Biochemist: How does a minibinder grip a site that mixes backbone groups needing hydrogen bonds, greasy side chains and acidic loops? The target is a metallophosphoesterase from Sulfolobaceae.

Target sequence: MQVVGLGDVECPQHIINFKGILGEMEGITARKYLETNNLIITKLLDLSSDFSTPFVIVHEPPYGVGTGKILNVNVGSRLTRSRILAYRPKVVFHGHSEVQREVYFNETKVISIGSGFLGQFVIYQGEGKYIYINLND

Starting binder: NRALRRLRRRRLREAIRLARRIRRIIRRTYYRRRRRLRRLGYSARFIRRYLRRFFRGDININEEPTPAEIAAAQ

Structural biologist: The binder lays its first helix across target residues including F117, F121 and I123. Its second helix and the following loop meet the target's acidic D8, E10 and E98, and binder residues 58 to 62 form a strand that pairs with the target's backbone. Every structure and every effect on binding here is computed, not measured. Each design is built on and compared with the best so far, the reference.

Biochemist: What does D58N/E63A do?

Structural biologist: It ranks higher and becomes the reference. In the strand, binder D58 sits near the like-charged target D8. Neutral N58 keeps the strand pairing and a hydrogen bond to the target's H96 backbone, adding others to the S97 and G114 backbones. Binder A63 retains its backbone bond to target Y124 and now touches M1. Trading repulsion for an amide donor plausibly helps, but neither substitution is tested alone.

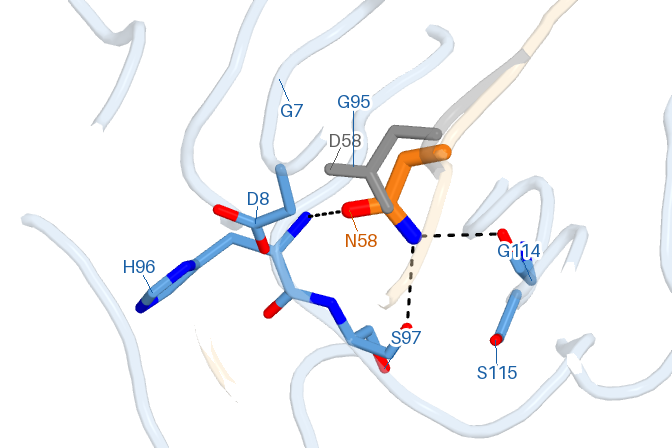
D58N, with the old side chain gray, the new one orange, and target residues including D8, H96, S97 and G114 blue. Dashes in these pictures mark polar contacts in a single prediction; only those that persist from model to model count as bonds in the text.

Biochemist: And I25L/F55M?

Structural biologist: This pair is expected to hurt, so it is dropped. In the first helix, L25 reaches target C11 and I15 as well as H14, while loop residue 55 shifts from target E10 to F117. Backbone bonds from binder F54 to target E10 and binder R56 to target D8 disappear, which may outweigh the added packing.

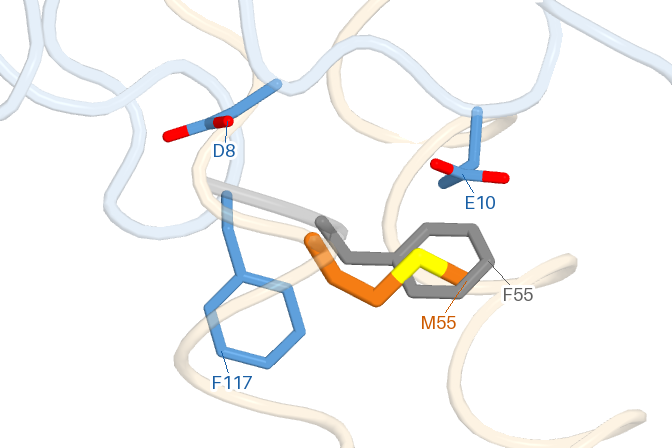
F55M with target D8, E10 and F117.

Biochemist: How about A15R/E64D?

Structural biologist: It ranks lower, and the reference stands. Helix residue 15 touches target M1 and I123 either way, but its neighbours L12 and I16 lose target I123 and I133, respectively. Beyond the strand, the shorter D64 hydrogen-bonds to target Q125 but gives up L45, G126 and the backbone bond to Y124. Either substitution could be responsible.

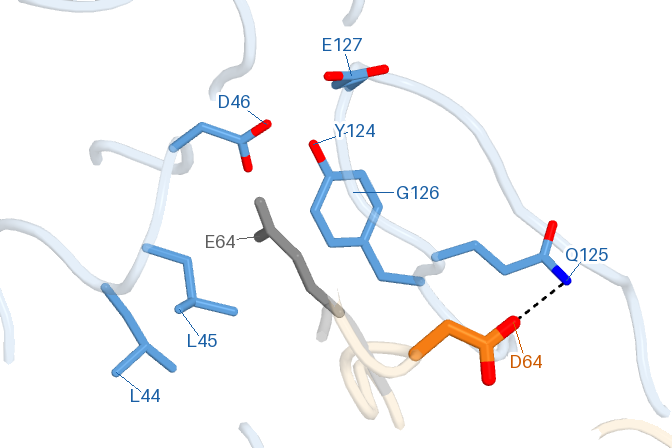
E64D with target L45, Y124, Q125 and G126.

Biochemist: What happens with N60I?

Structural biologist: It is predicted to be advantageous and joins the reference. Binder N60 offers only a backbone bond to target V4. Isoleucine keeps that bond and nestles against target V4, L6, F93, V122 and Y124. The likely explanation is that a branched, nonpolar side chain suits both a strand and this hydrophobic pocket better than an amide does.

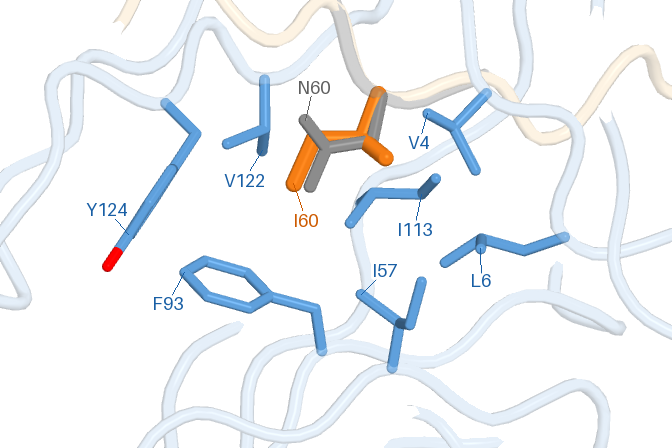
N60I among target V4, L6, F93, V122 and Y124.

Biochemist: And R56I?

Structural biologist: It ranks about level and is not kept. This loop position loses its salt bridges to target D8 and E98, yet still lies against both and keeps its backbone bonds to D8, S115, G116 and F117. That suggests the backbone matters more here than the charge.

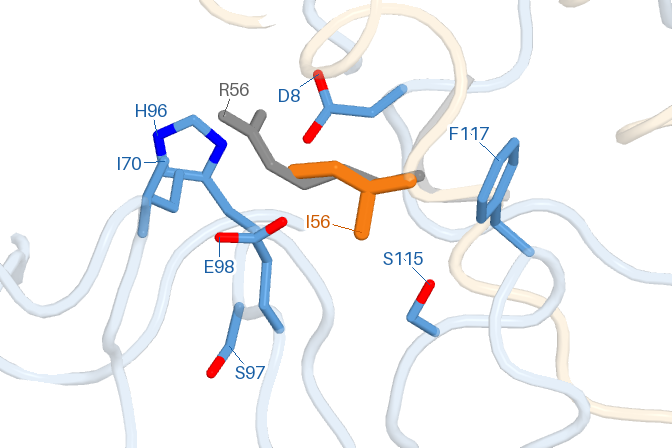
R56I with target D8, I70, E98 and S115.

Biochemist: What about R45E/E64T?

Structural biologist: The pair is predicted to be tolerated, leaving the reference unchanged. Residue 45, in the second helix, has no lasting target contact with either charge. Binder T64 removes an acid near target D46 and hydrogen-bonds to the G126 backbone, but loses L45, perhaps an even trade.

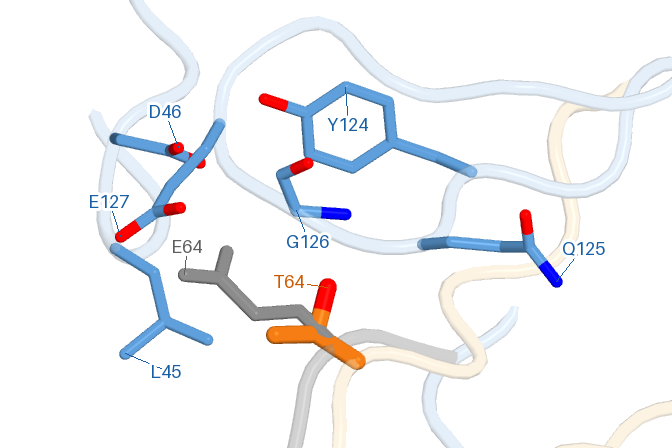
E64T with target L45, D46, Q125 and G126.

Biochemist: How does L12I fare?

Structural biologist: It ranks about the same, so leucine stays. The isomer keeps this helix position against target I131 but lets go of I123, a contact that seems dispensable.

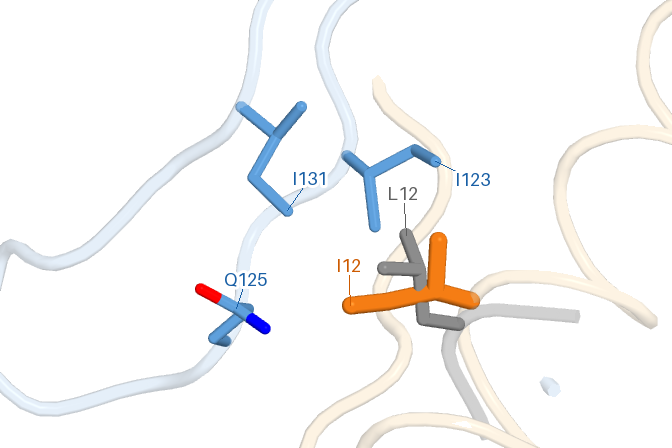
L12I with target I123, Q125 and I131.

Biochemist: And R56L?

Structural biologist: It is expected neither to help nor to hurt, and is set aside. Like isoleucine, leucine forfeits the salt bridges while preserving the backbone bonds, and it rests against target D8, I70, H96 and E98. A sizeable aliphatic side chain apparently suffices.

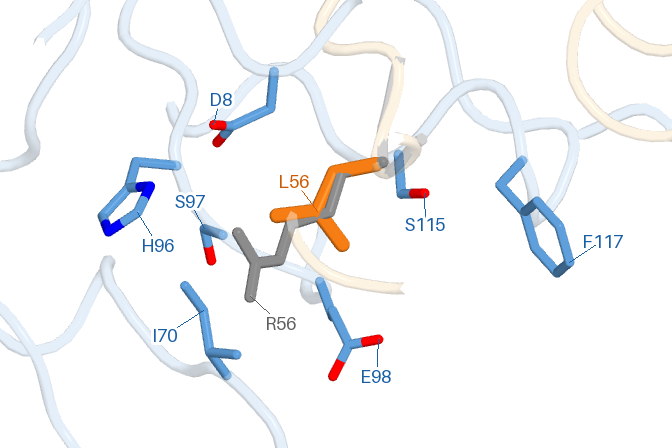
R56L with target D8, I70, H96 and E98.

Biochemist: What comes of R23F/E64T?

Structural biologist: The ranking hardly moves, and neither is carried forward. In the first helix, F23 keeps arginine's contacts with target G119, F121 and L135 and adds F117. Binder T64 again bonds to target G126, this time retaining L45. Losses elsewhere, including binder N58's bond to target S97, may offset these gains.

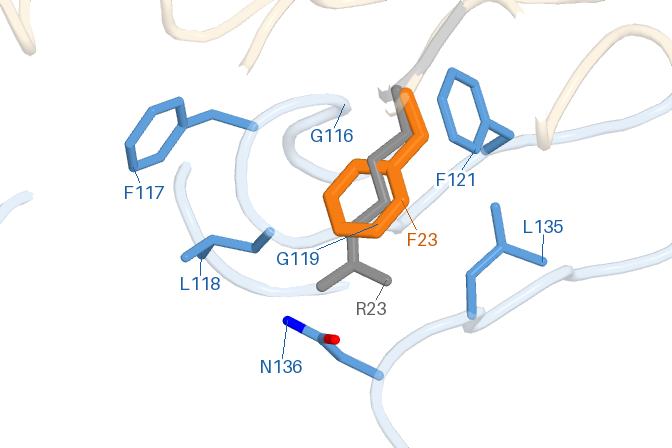
R23F with target F117, G119, F121 and L135.

Biochemist: And F54K?

Structural biologist: Lysine is predicted to be tolerated, without displacing the reference. At the end of the second helix, F54 touches target E10 and G27 and shares a backbone bond with E10. K54 stays against E10 but bonds to the target's M25 backbone instead. No salt bridge appears, despite the opposite charges.

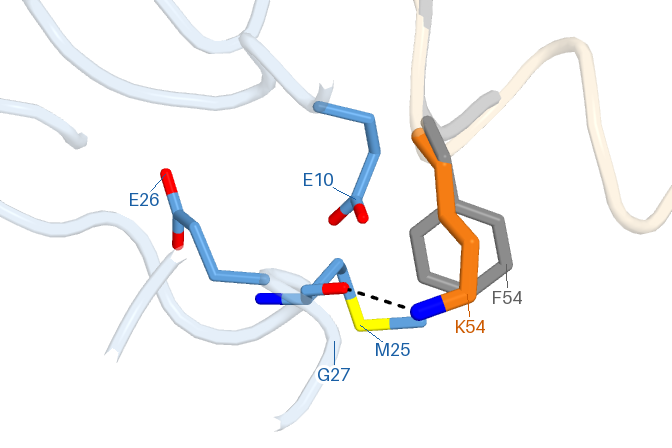
F54K with target E10, M25 and G27.

Biochemist: What does T29N do?

Structural biologist: It ranks alongside the reference, so threonine remains. Both side chains reach target C11 from the first helix, and the amide adds a hydrogen bond to target H14. That bond may merely replace one with water.

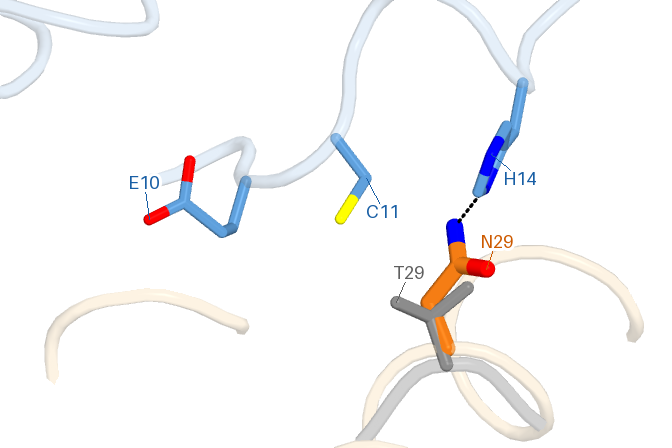
T29N with target E10, C11 and H14.

Biochemist: And E64T by itself?

Structural biologist: No real change in binding is expected, and E64 stays. Threonine keeps the contacts with target L45, Y124, Q125 and G126, bonds to the G126 backbone and removes the charge near D46. That repulsion therefore seems to cost little, or small losses elsewhere cancel the relief.

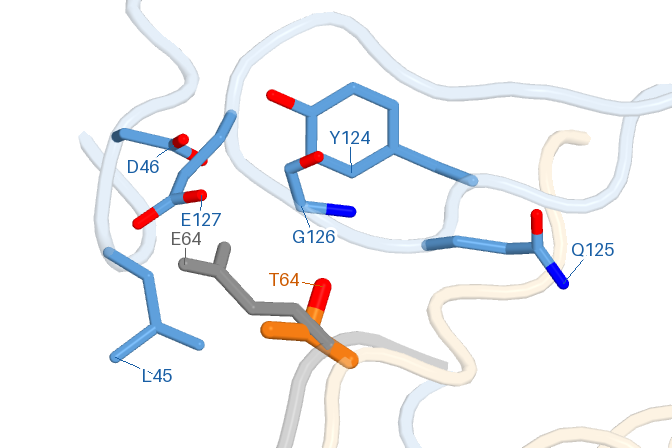
E64T with target L45, D46, Y124 and G126.

Biochemist: How about N62H/E64K?

Structural biologist: This design ranks about level and is not adopted. At the strand's end, H62 keeps the backbone bond to target Q2 and exchanges contact with L44 for Q2, L45 and Y124. Binder K64 forms a salt bridge with target E127 but loses L45, G126 and the Y124 backbone bond. Gains and losses may balance.

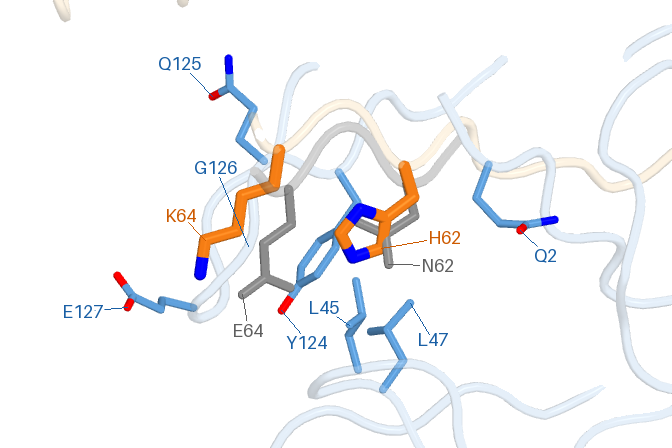
N62H/E64K with target Q2, L45, Y124 and E127.

Biochemist: And I26V?

Structural biologist: Valine is predicted to be tolerated, though isoleucine is retained. The smaller helix residue still meets target F117 and touches C11 in place of G116, so the extra carbon appears unnecessary.

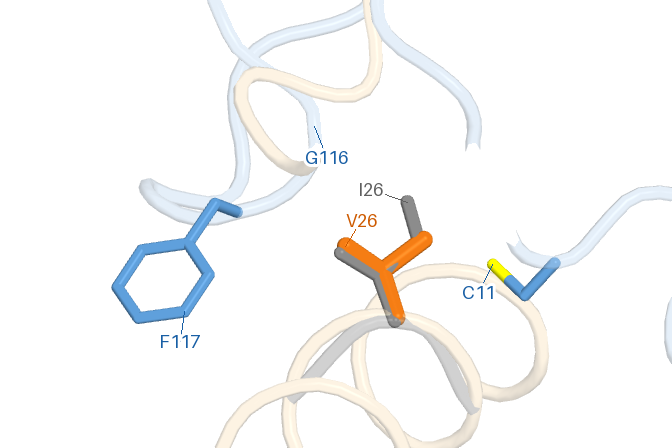
I26V with target C11, G116 and F117.

Biochemist: What about the charge reversal R33E?

Structural biologist: It ranks much the same, and the reference holds. Binder R33, in the first helix, only grazes target E10, and glutamate makes no persistent contact. It can probably stay clear of the target's acid.

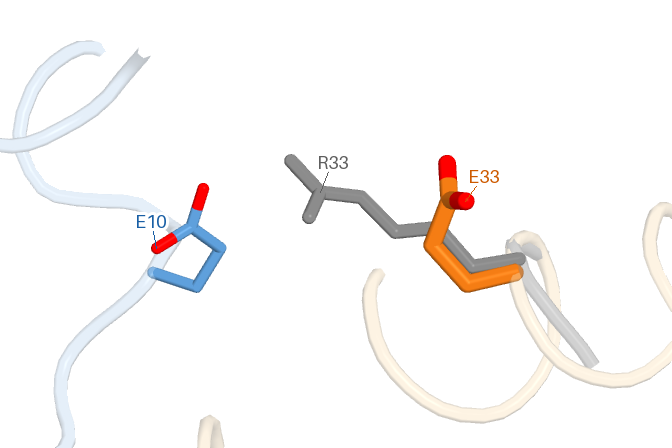
R33E with target E10.

Biochemist: How does F54Y compare?

Structural biologist: It is expected to make little difference and is left out. Tyrosine preserves the packing and backbone bond with target E10 but loses G27. Binder R33 gains a salt bridge to that same glutamate, with no evident benefit.

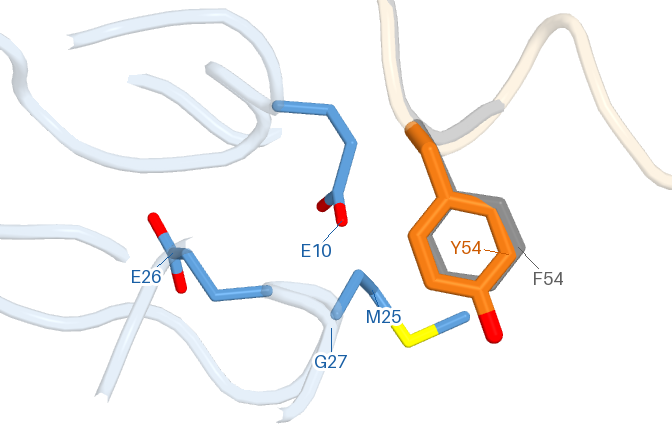
F54Y with target E10, M25 and G27.

Biochemist: And I22V?

Structural biologist: It ranks roughly equal, so I22 stays. Either side chain reaches target V3, I15 and F121 from the first helix, suggesting that valine is large enough for this nonpolar patch.

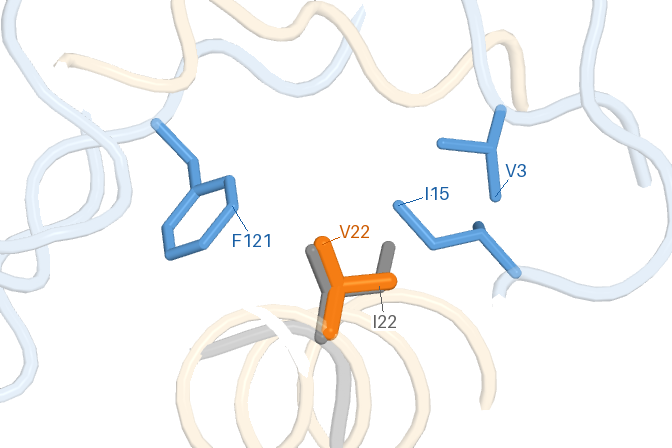
I22V with target V3, I15 and F121.

Biochemist: Which design is best overall?

Structural biologist: D58N/N60I/E63A, which ranks far higher than the start and has a confidently predicted interface.

Its sequence: NRALRRLRRRRLREAIRLARRIRRIIRRTYYRRRRRLRRLGYSARFIRRYLRRFFRGNIIINAEPTPAEIAAAQ

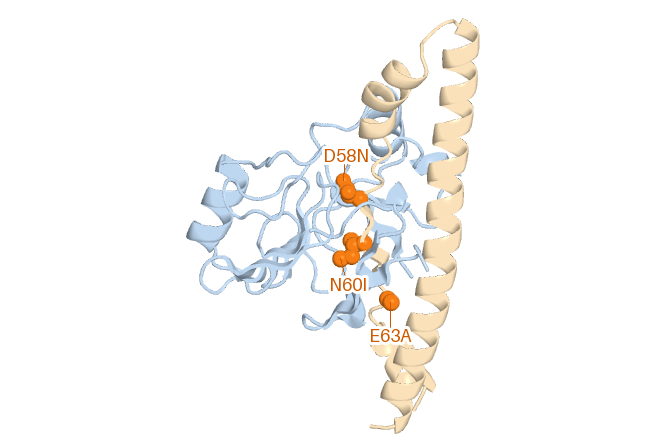
The final complex, with the target pale blue, the binder pale orange and the D58N/N60I/E63A side chains as orange spheres.

Biochemist: So what does this target want from a binder?

Structural biologist: The predictions favor a paired strand whose side chains match their surroundings. The clearest case is isoleucine at binder position 60, against target V4, L6, F93, V122 and Y124. They also favor a neutral amide at 58, near target D8, together with alanine at 63, although those contributions are not separated.

The binder's first helix supplies broad packing, with modest aliphatic swaps accepted at 12, 22 and 26. The loop at 56 and 57 supplies backbone bonds, and 56 can be arginine, isoleucine or leucine. Extra hydrogen bonds or salt bridges at the margins bring no predicted gain.

The predictions argue against returning to asparagine at 60 or to the acidic pair at 58 and 63. They also disfavor I25L/F55M and A15R/E64D, both of which gain some contacts while giving up established packing and backbone bonds.